# A minibinder against isopentenyl-diphosphate Delta-isomerase

## The target surface

The binder covered a mixed aromatic and charged surface of isopentenyl-diphosphate Delta-isomerase from an unclassified Rhodobacterales bacterium, formed by loops and the strands and helices beside them. All structures and binding effects described here were computed, not measured, and may be mistaken.

Target sequence: MTILIPAYDNGQLQPIEKMLVHKKGLKHLAISIFIIADGKILLQRRAFSKYHTPGLWTNTCCTHPYWNENTNTSALRRLEEELGMKNINLTKRNTVEYRSEVPPDLIEHEVVDIFVGKCKSNHPIEINPNEVLEIKWLSLRQIKEDIKQYPETYTAWIKIYMKLHAADIFKDTDFL

Starting binder sequence: MNIEDKKKKDEILLKILEIIFKESEYLYRRTGNEEIREIISELREFARYLLPYLYRAAGNYNDTTSR

The 67-residue binder met this surface with two helices and a C-terminal tail. Helix 1 ran past target Phe48, Arg45 and Tyr150, helix 2 faced target Pro54 and Pro104, and the tail reached target His64 and Glu110. Each design was made from, and compared with, the best sequence found up to that point, called the parent sequence. All mutations were in the binder.

## Helix 1 and the tail

The first design combined E18R and E25D and was predicted to be damaging. Binder Arg18 rested on target Phe48 as the glutamate had. Asp25 still touched target Arg45, but lost the salt bridge to it, the hydrogen bond to target Trp57 and the contact with target Thr153. Aspartate is one methylene shorter, so insufficient reach was a plausible cause, although neither mutation was tested alone.

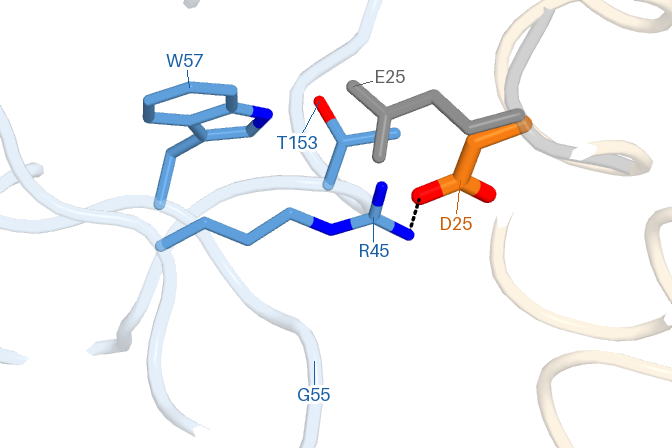
E25D beside target Arg45, Trp57 and Thr153, with the old side chain in gray, the new one in orange and target residues in blue. The close-ups each come from a single predicted structure, whose polar contacts are dashed; the text goes by what most predictions agree on, which may be fewer bonds.

R29K, L51I and R67L together were predicted to be advantageous. Binder Lys29 kept the salt bridge to target Asp146 but not the hydrogen bond to Thr153, while Ile51 preserved the packing against target Phe48 and Pro54. At the tip of the tail, Leu67 gave up arginine's hydrogen bonds to target Ile31, Ser32, Tyr98 and Tyr161 and its salt bridge to Glu110. It stayed against target Cys62, Thr63, His64 and Glu110 and added Trp157. Leucine may have been cheaper to bury there than a charged group. All three mutations entered the parent sequence.

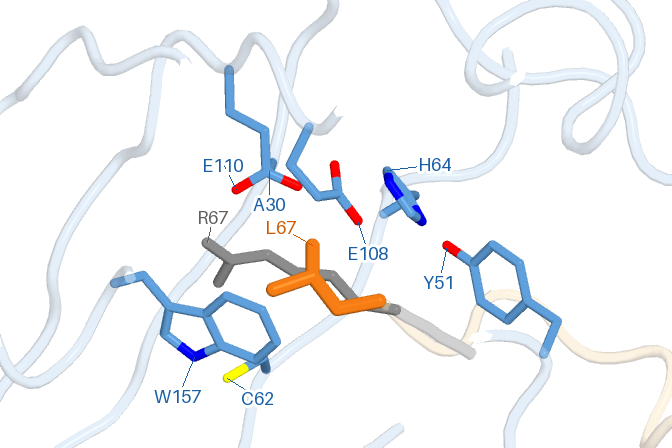
R67L among target Ala30, Cys62, His64, Glu110 and Trp157.

For E18D, F21V and T65V, the prediction was severely damaging, and no reliable binding arrangement emerged. In the parent sequence, binder Glu18 and Phe21 both lay against target Phe48, and Thr65 hydrogen-bonded to target Thr63, His64 and Arg77. Valine offers less surface than phenylalanine and lacks threonine's hydroxyl, so either loss could have mattered.

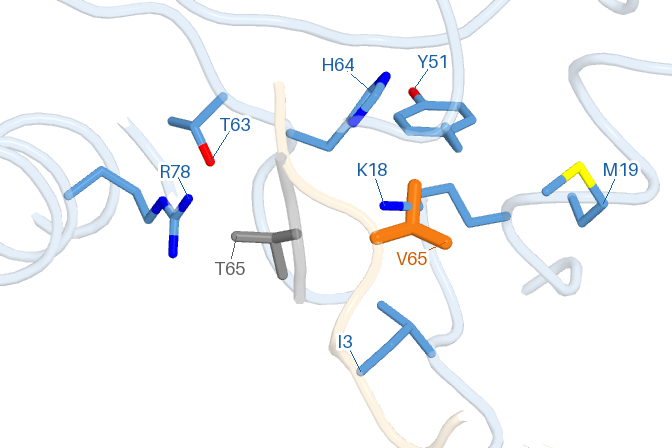
T65V, overlaid on the parent's pose, near target Lys18, Thr63, His64 and Arg78.

## Helix 2 and the tail

The pair P52W and T64Y was predicted to be damaging. Binder Trp52 kept proline's contact with target Pro104 and bonded to the backbone of target Tyr51, but left Pro54. Tyr64 lost the hydrogen bonds that threonine had made to target Arg78 and Glu131. Binder Glu25 also separated from target Trp57 and Thr153, suggesting that the bulky rings had shifted the fit more widely.

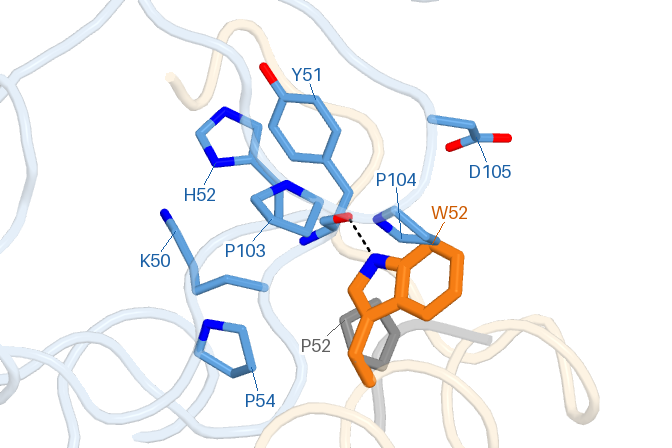
P52W beside target Tyr51, Pro54 and Pro104.

A design carrying D63R and S66T was predicted to be highly damaging, and its position on the target became uncertain. Binder Asp63 had only grazed target Met1 and Ile3, whereas Ser66 had bonded to target Lys50 and, through its backbone, to target Lys18, Tyr51 and His64. Threonine retains a hydroxyl, but its extra methyl may have crowded this closely held stretch.

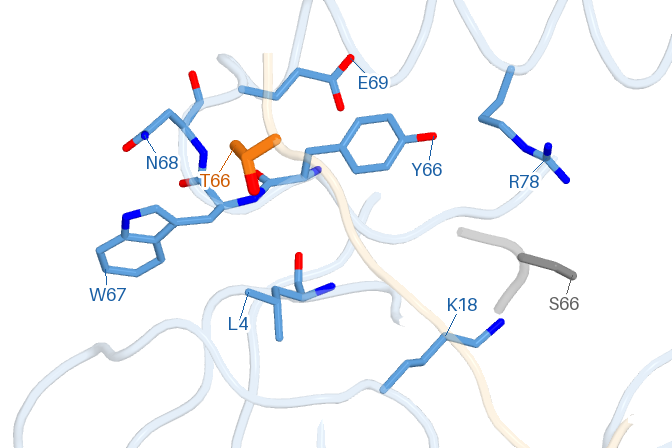
S66T, overlaid on the parent's pose, near target Lys18, Tyr66 and Arg78.

E25N, D63S and L67I were likewise predicted to be severely damaging, leaving no dependable model of the complex. Asparagine at binder position 25 removed the charge that had paired with target Arg45. Isoleucine at 67 moved the branch point next to the backbone, perhaps fitting less well beside target Cys62 and Trp157. Ser63 replaced a residue with little contact to lose.

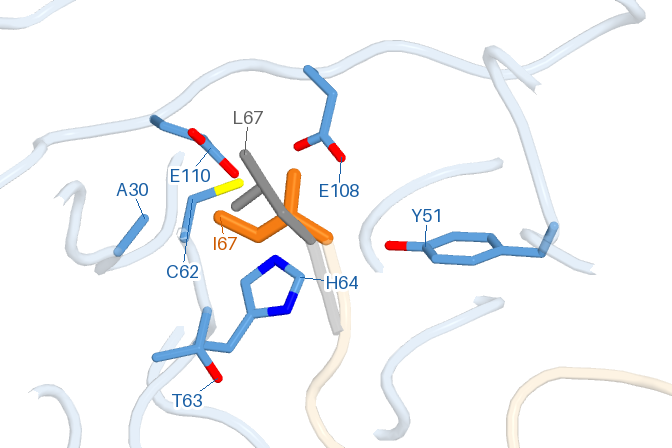
L67I among target Cys62, Thr63, His64 and Glu110.

The combination of F21Y, Y28K and T65S was predicted to be strongly damaging, with no settled placement of the binder. Tyr21 added a hydroxyl to a ring that had nestled against target Phe48, Gly55 and Leu56. Lys28 removed the ring lying on target Tyr150 and Thr153, and Ser65 dropped a methyl from the tail residue beside target His64 and Tyr66. Their separate effects could not be resolved.

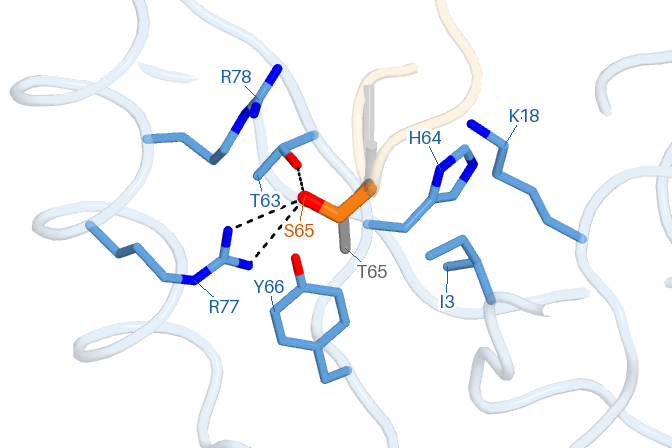
T65S near target Thr63, His64, Tyr66 and Arg77.

With I51M and R56K, the design was predicted to be very damaging, although the complex could still be modelled. Binder Met51 touched target Phe48 but no longer Pro54. Lys56 made no lasting contact, whereas arginine had formed a salt bridge with target Asp105. Positive charge alone thus seemed insufficient, possibly because the bridge needed arginine's longer, broader side chain.

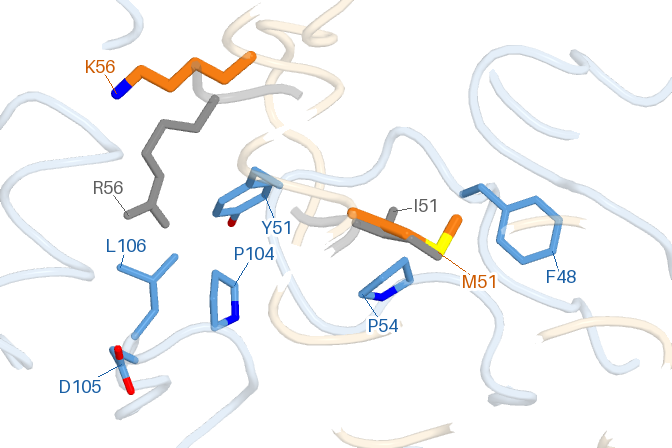
I51M and R56K near target Phe48, Pro54 and Asp105.

R44H accompanied by S66W was predicted to be severely damaging, and the binder could not be placed reliably. His44 should have eased the repulsion between binder Arg44 and target Arg45, but no net benefit appeared. Tryptophan replaced the small serine bonded to target Lys50 and, like threonine earlier, may have been too large for that site.

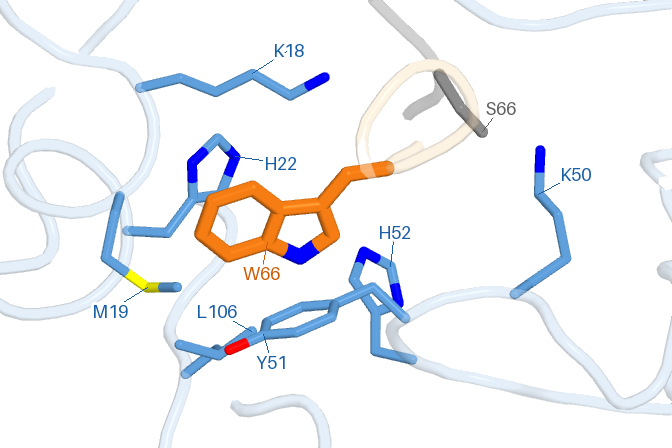
S66W near target Lys18, Lys50, Tyr51 and His52.

The prediction for E18Y with R56H was also heavily damaging, with the binding geometry left unresolved. Tyrosine put a ring where binder Glu18 had leaned on target Phe48. Histidine, short and mostly neutral, was unlikely to sustain the salt bridge to target Asp105, which agreed with the lysine result at position 56.

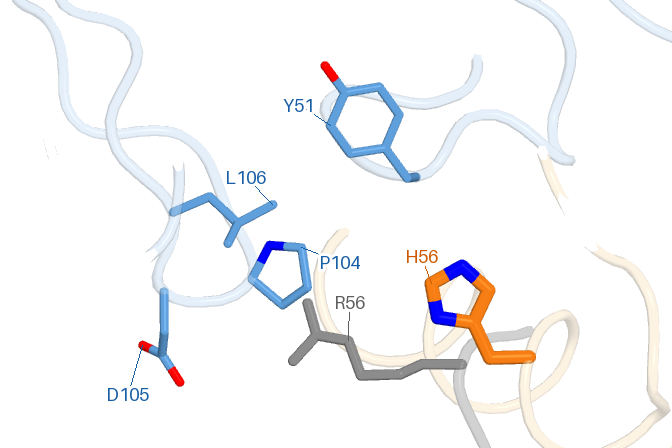
R56H near target Tyr51, Pro104 and Asp105.

Y55K and D63R were predicted to be strongly damaging. Binder Lys55 still met target Phe48 and Ser49, and Arg63 skimmed target Met1 and Ile3 just as aspartate had. Binder Asn62 lost a hydrogen bond to the backbone of target Asn130. These small differences did not explain so large an effect, though a flexible lysine may have covered Phe48 less well than a ring.

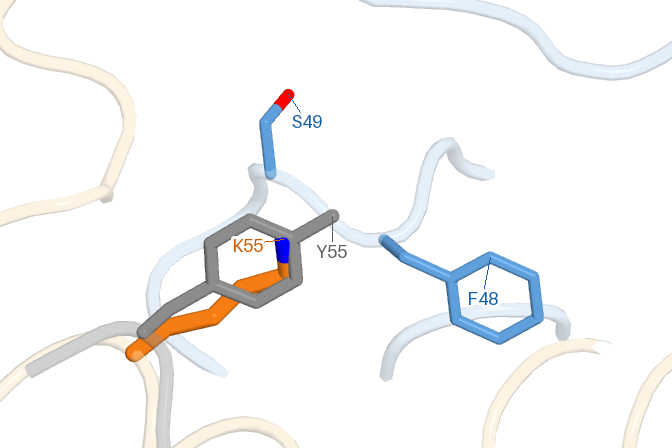
Y55K beside target Phe48 and Ser49.

## Helix 1 and its neighbouring contacts

A design with E18D, K22R and T65V was predicted to be severely damaging and yielded no trustworthy complex. Binder positions 18 and 22 had both bordered target Phe48, and Val65 again removed the hydroxyl near target Thr63 and Arg77. E18D and T65V had now fared poorly with Phe21 intact, casting suspicion on that pair without distinguishing between them.

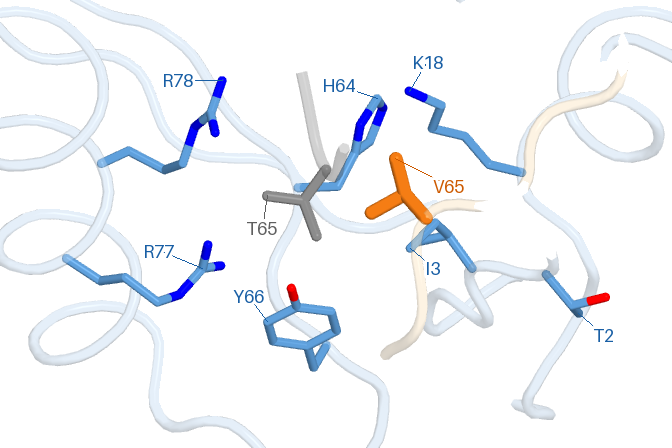
T65V, overlaid on the parent's pose, near target His64, Tyr66 and Arg77.

Pairing E18Y with D63L was predicted to be highly damaging, again without a well-defined binding mode. Leucine might have suited the nonpolar target Met1 and Ile3, and tyrosine might have stacked on target Phe48, but the parent's contacts offered no clear explanation for the result. Both designs containing Tyr18 had lost their placement, making it a reasonable suspect.

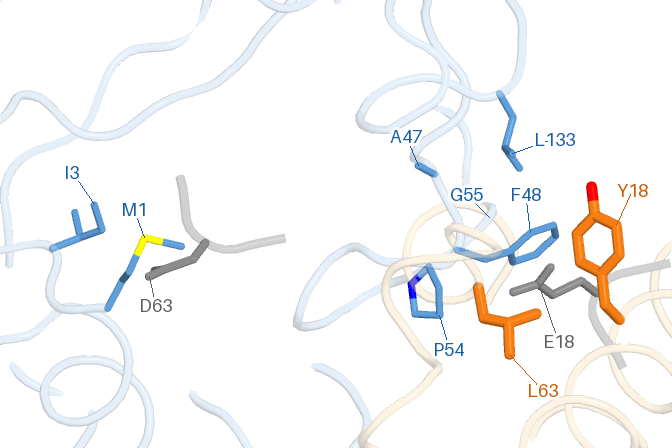
E18Y and D63L, overlaid on the parent's pose, near target Met1, Ile3 and Phe48.

F21D, K29V and Y49F were predicted to be severely damaging, with no credible docking arrangement. Asp21 put a charge into the nonpolar patch at target Phe48 and Leu56, and Val29 could not form a salt bridge with target Asp146. Both seemed likelier causes than Phe49, which kept the ring that had touched target Pro104.

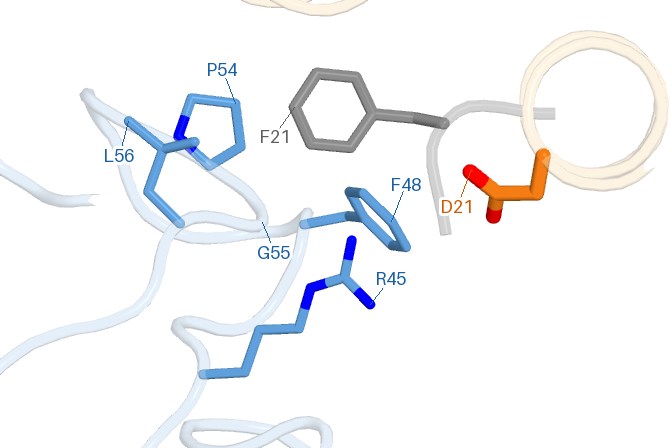
F21D, overlaid on the parent's pose, near target Arg45, Phe48, Gly55 and Leu56.

The design joining K29R and Y53H was predicted to be advantageous. Binder Arg29 retained the salt bridge to target Asp146 and regained the hydrogen bond to Thr153. His53 settled against target Pro104, where the parent's tyrosine had made no persistent contact. Either could have helped, and both were kept in the parent sequence. The reversion also suggested that the earlier gain had come from L51I or R67L rather than from lysine.

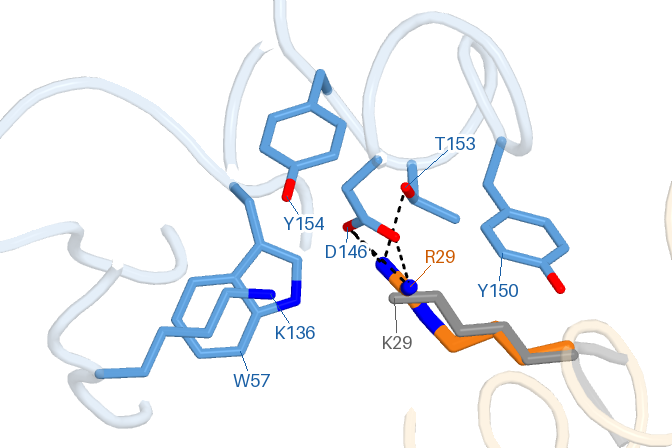
K29R near target Lys136, Asp146, Tyr150 and Thr153.

## Around target Pro104 and His64

P52M with D63Y was predicted to be advantageous. Binder Met52 preserved the contacts with target Pro54 and Pro104 and added target His52. Where aspartate had touched only target Met1, Tyr63 spread across target Met1, Ile3, Lys18 and Met19 and hydrogen-bonded to Glu17 and the Met19 backbone. A ring bearing a hydroxyl may have offered a combination that arginine, serine and leucine could not, while methionine may have adapted better than rigid tryptophan. The mutations were not separated, and both joined the parent sequence.

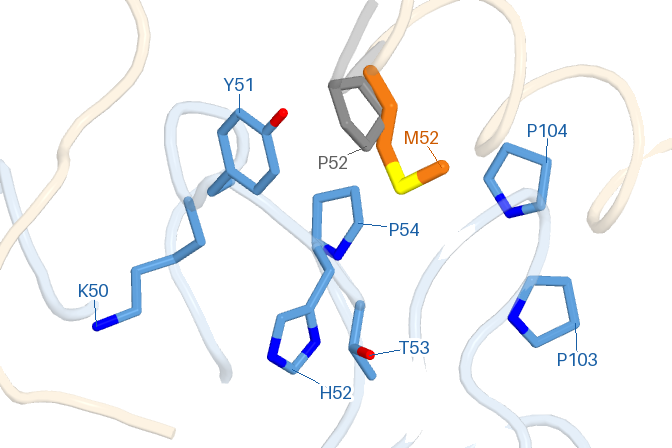
P52M beside target His52, Pro54 and Pro104.

T65N combined with L67P was predicted to be damaging. Binder Asn65 gained hydrogen bonds to target His64 and contact with Ile3, but lost threonine's side-chain bonds to target Thr63 and Arg77. Pro67 remained against target Cys62 and Trp157 but no longer reached Glu110, and binder Ser66 lost its backbone bond to target His64. The tail was probably seated less well, and the parent sequence was retained.

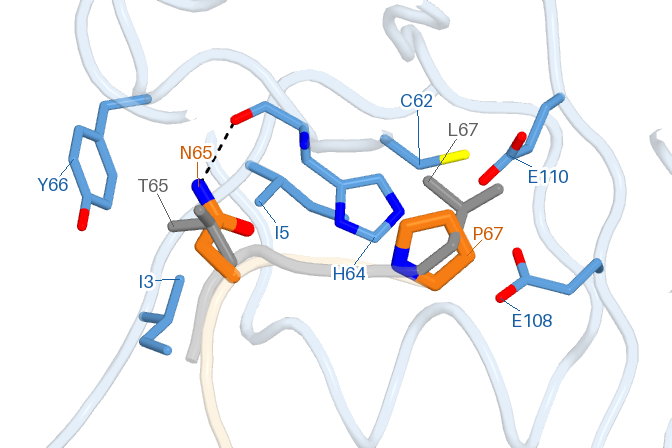
L67P and T65N near target Cys62, His64, Tyr66 and Glu110.

## The interface as a whole

The best design was the one that introduced P52M and D63Y. It differed from the start by L51I, P52M, Y53H, D63Y and R67L, and was predicted to be highly advantageous by comparison, with a confidently modelled interface.

Final binder sequence: MNIEDKKKKDEILLKILEIIFKESEYLYRRTGNEEIREIISELREFARYLIMHLYRAAGNYNYTTSL

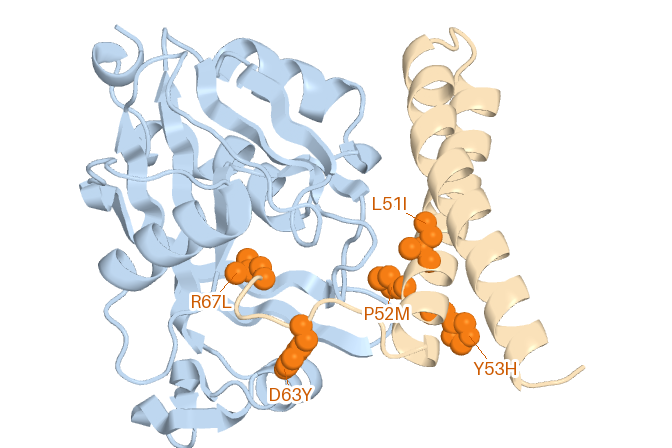
The final complex, with the target in pale blue, the binder in pale orange and side chains that differ from the start as orange spheres.

Because mutations always came in groups, the preferences of individual positions remained inferences. On the helices, the predictions favored nonpolar cover for target Phe48 from binder Phe21, Ile51 and Tyr55, an aromatic Tyr28 against target Tyr150, and a flexible Met52 between target Pro54 and Pro104. They also favored long charged side chains: binder Glu25 for target Arg45, Arg29 for target Asp146, and Arg56 for target Asp105.

In the tail, the predictions favored tyrosine at 63 against the target's N-terminal segment, the small hydroxyl-bearing Thr64, Thr65 and Ser66 for hydrogen bonding, and leucine at 67 beside target Cys62 and Trp157. They argued against shortening or neutralizing the salt-bridge partners, replacing Glu18 or Phe21, altering Thr65, enlarging positions 64 or 66, and ending the tail in isoleucine or proline.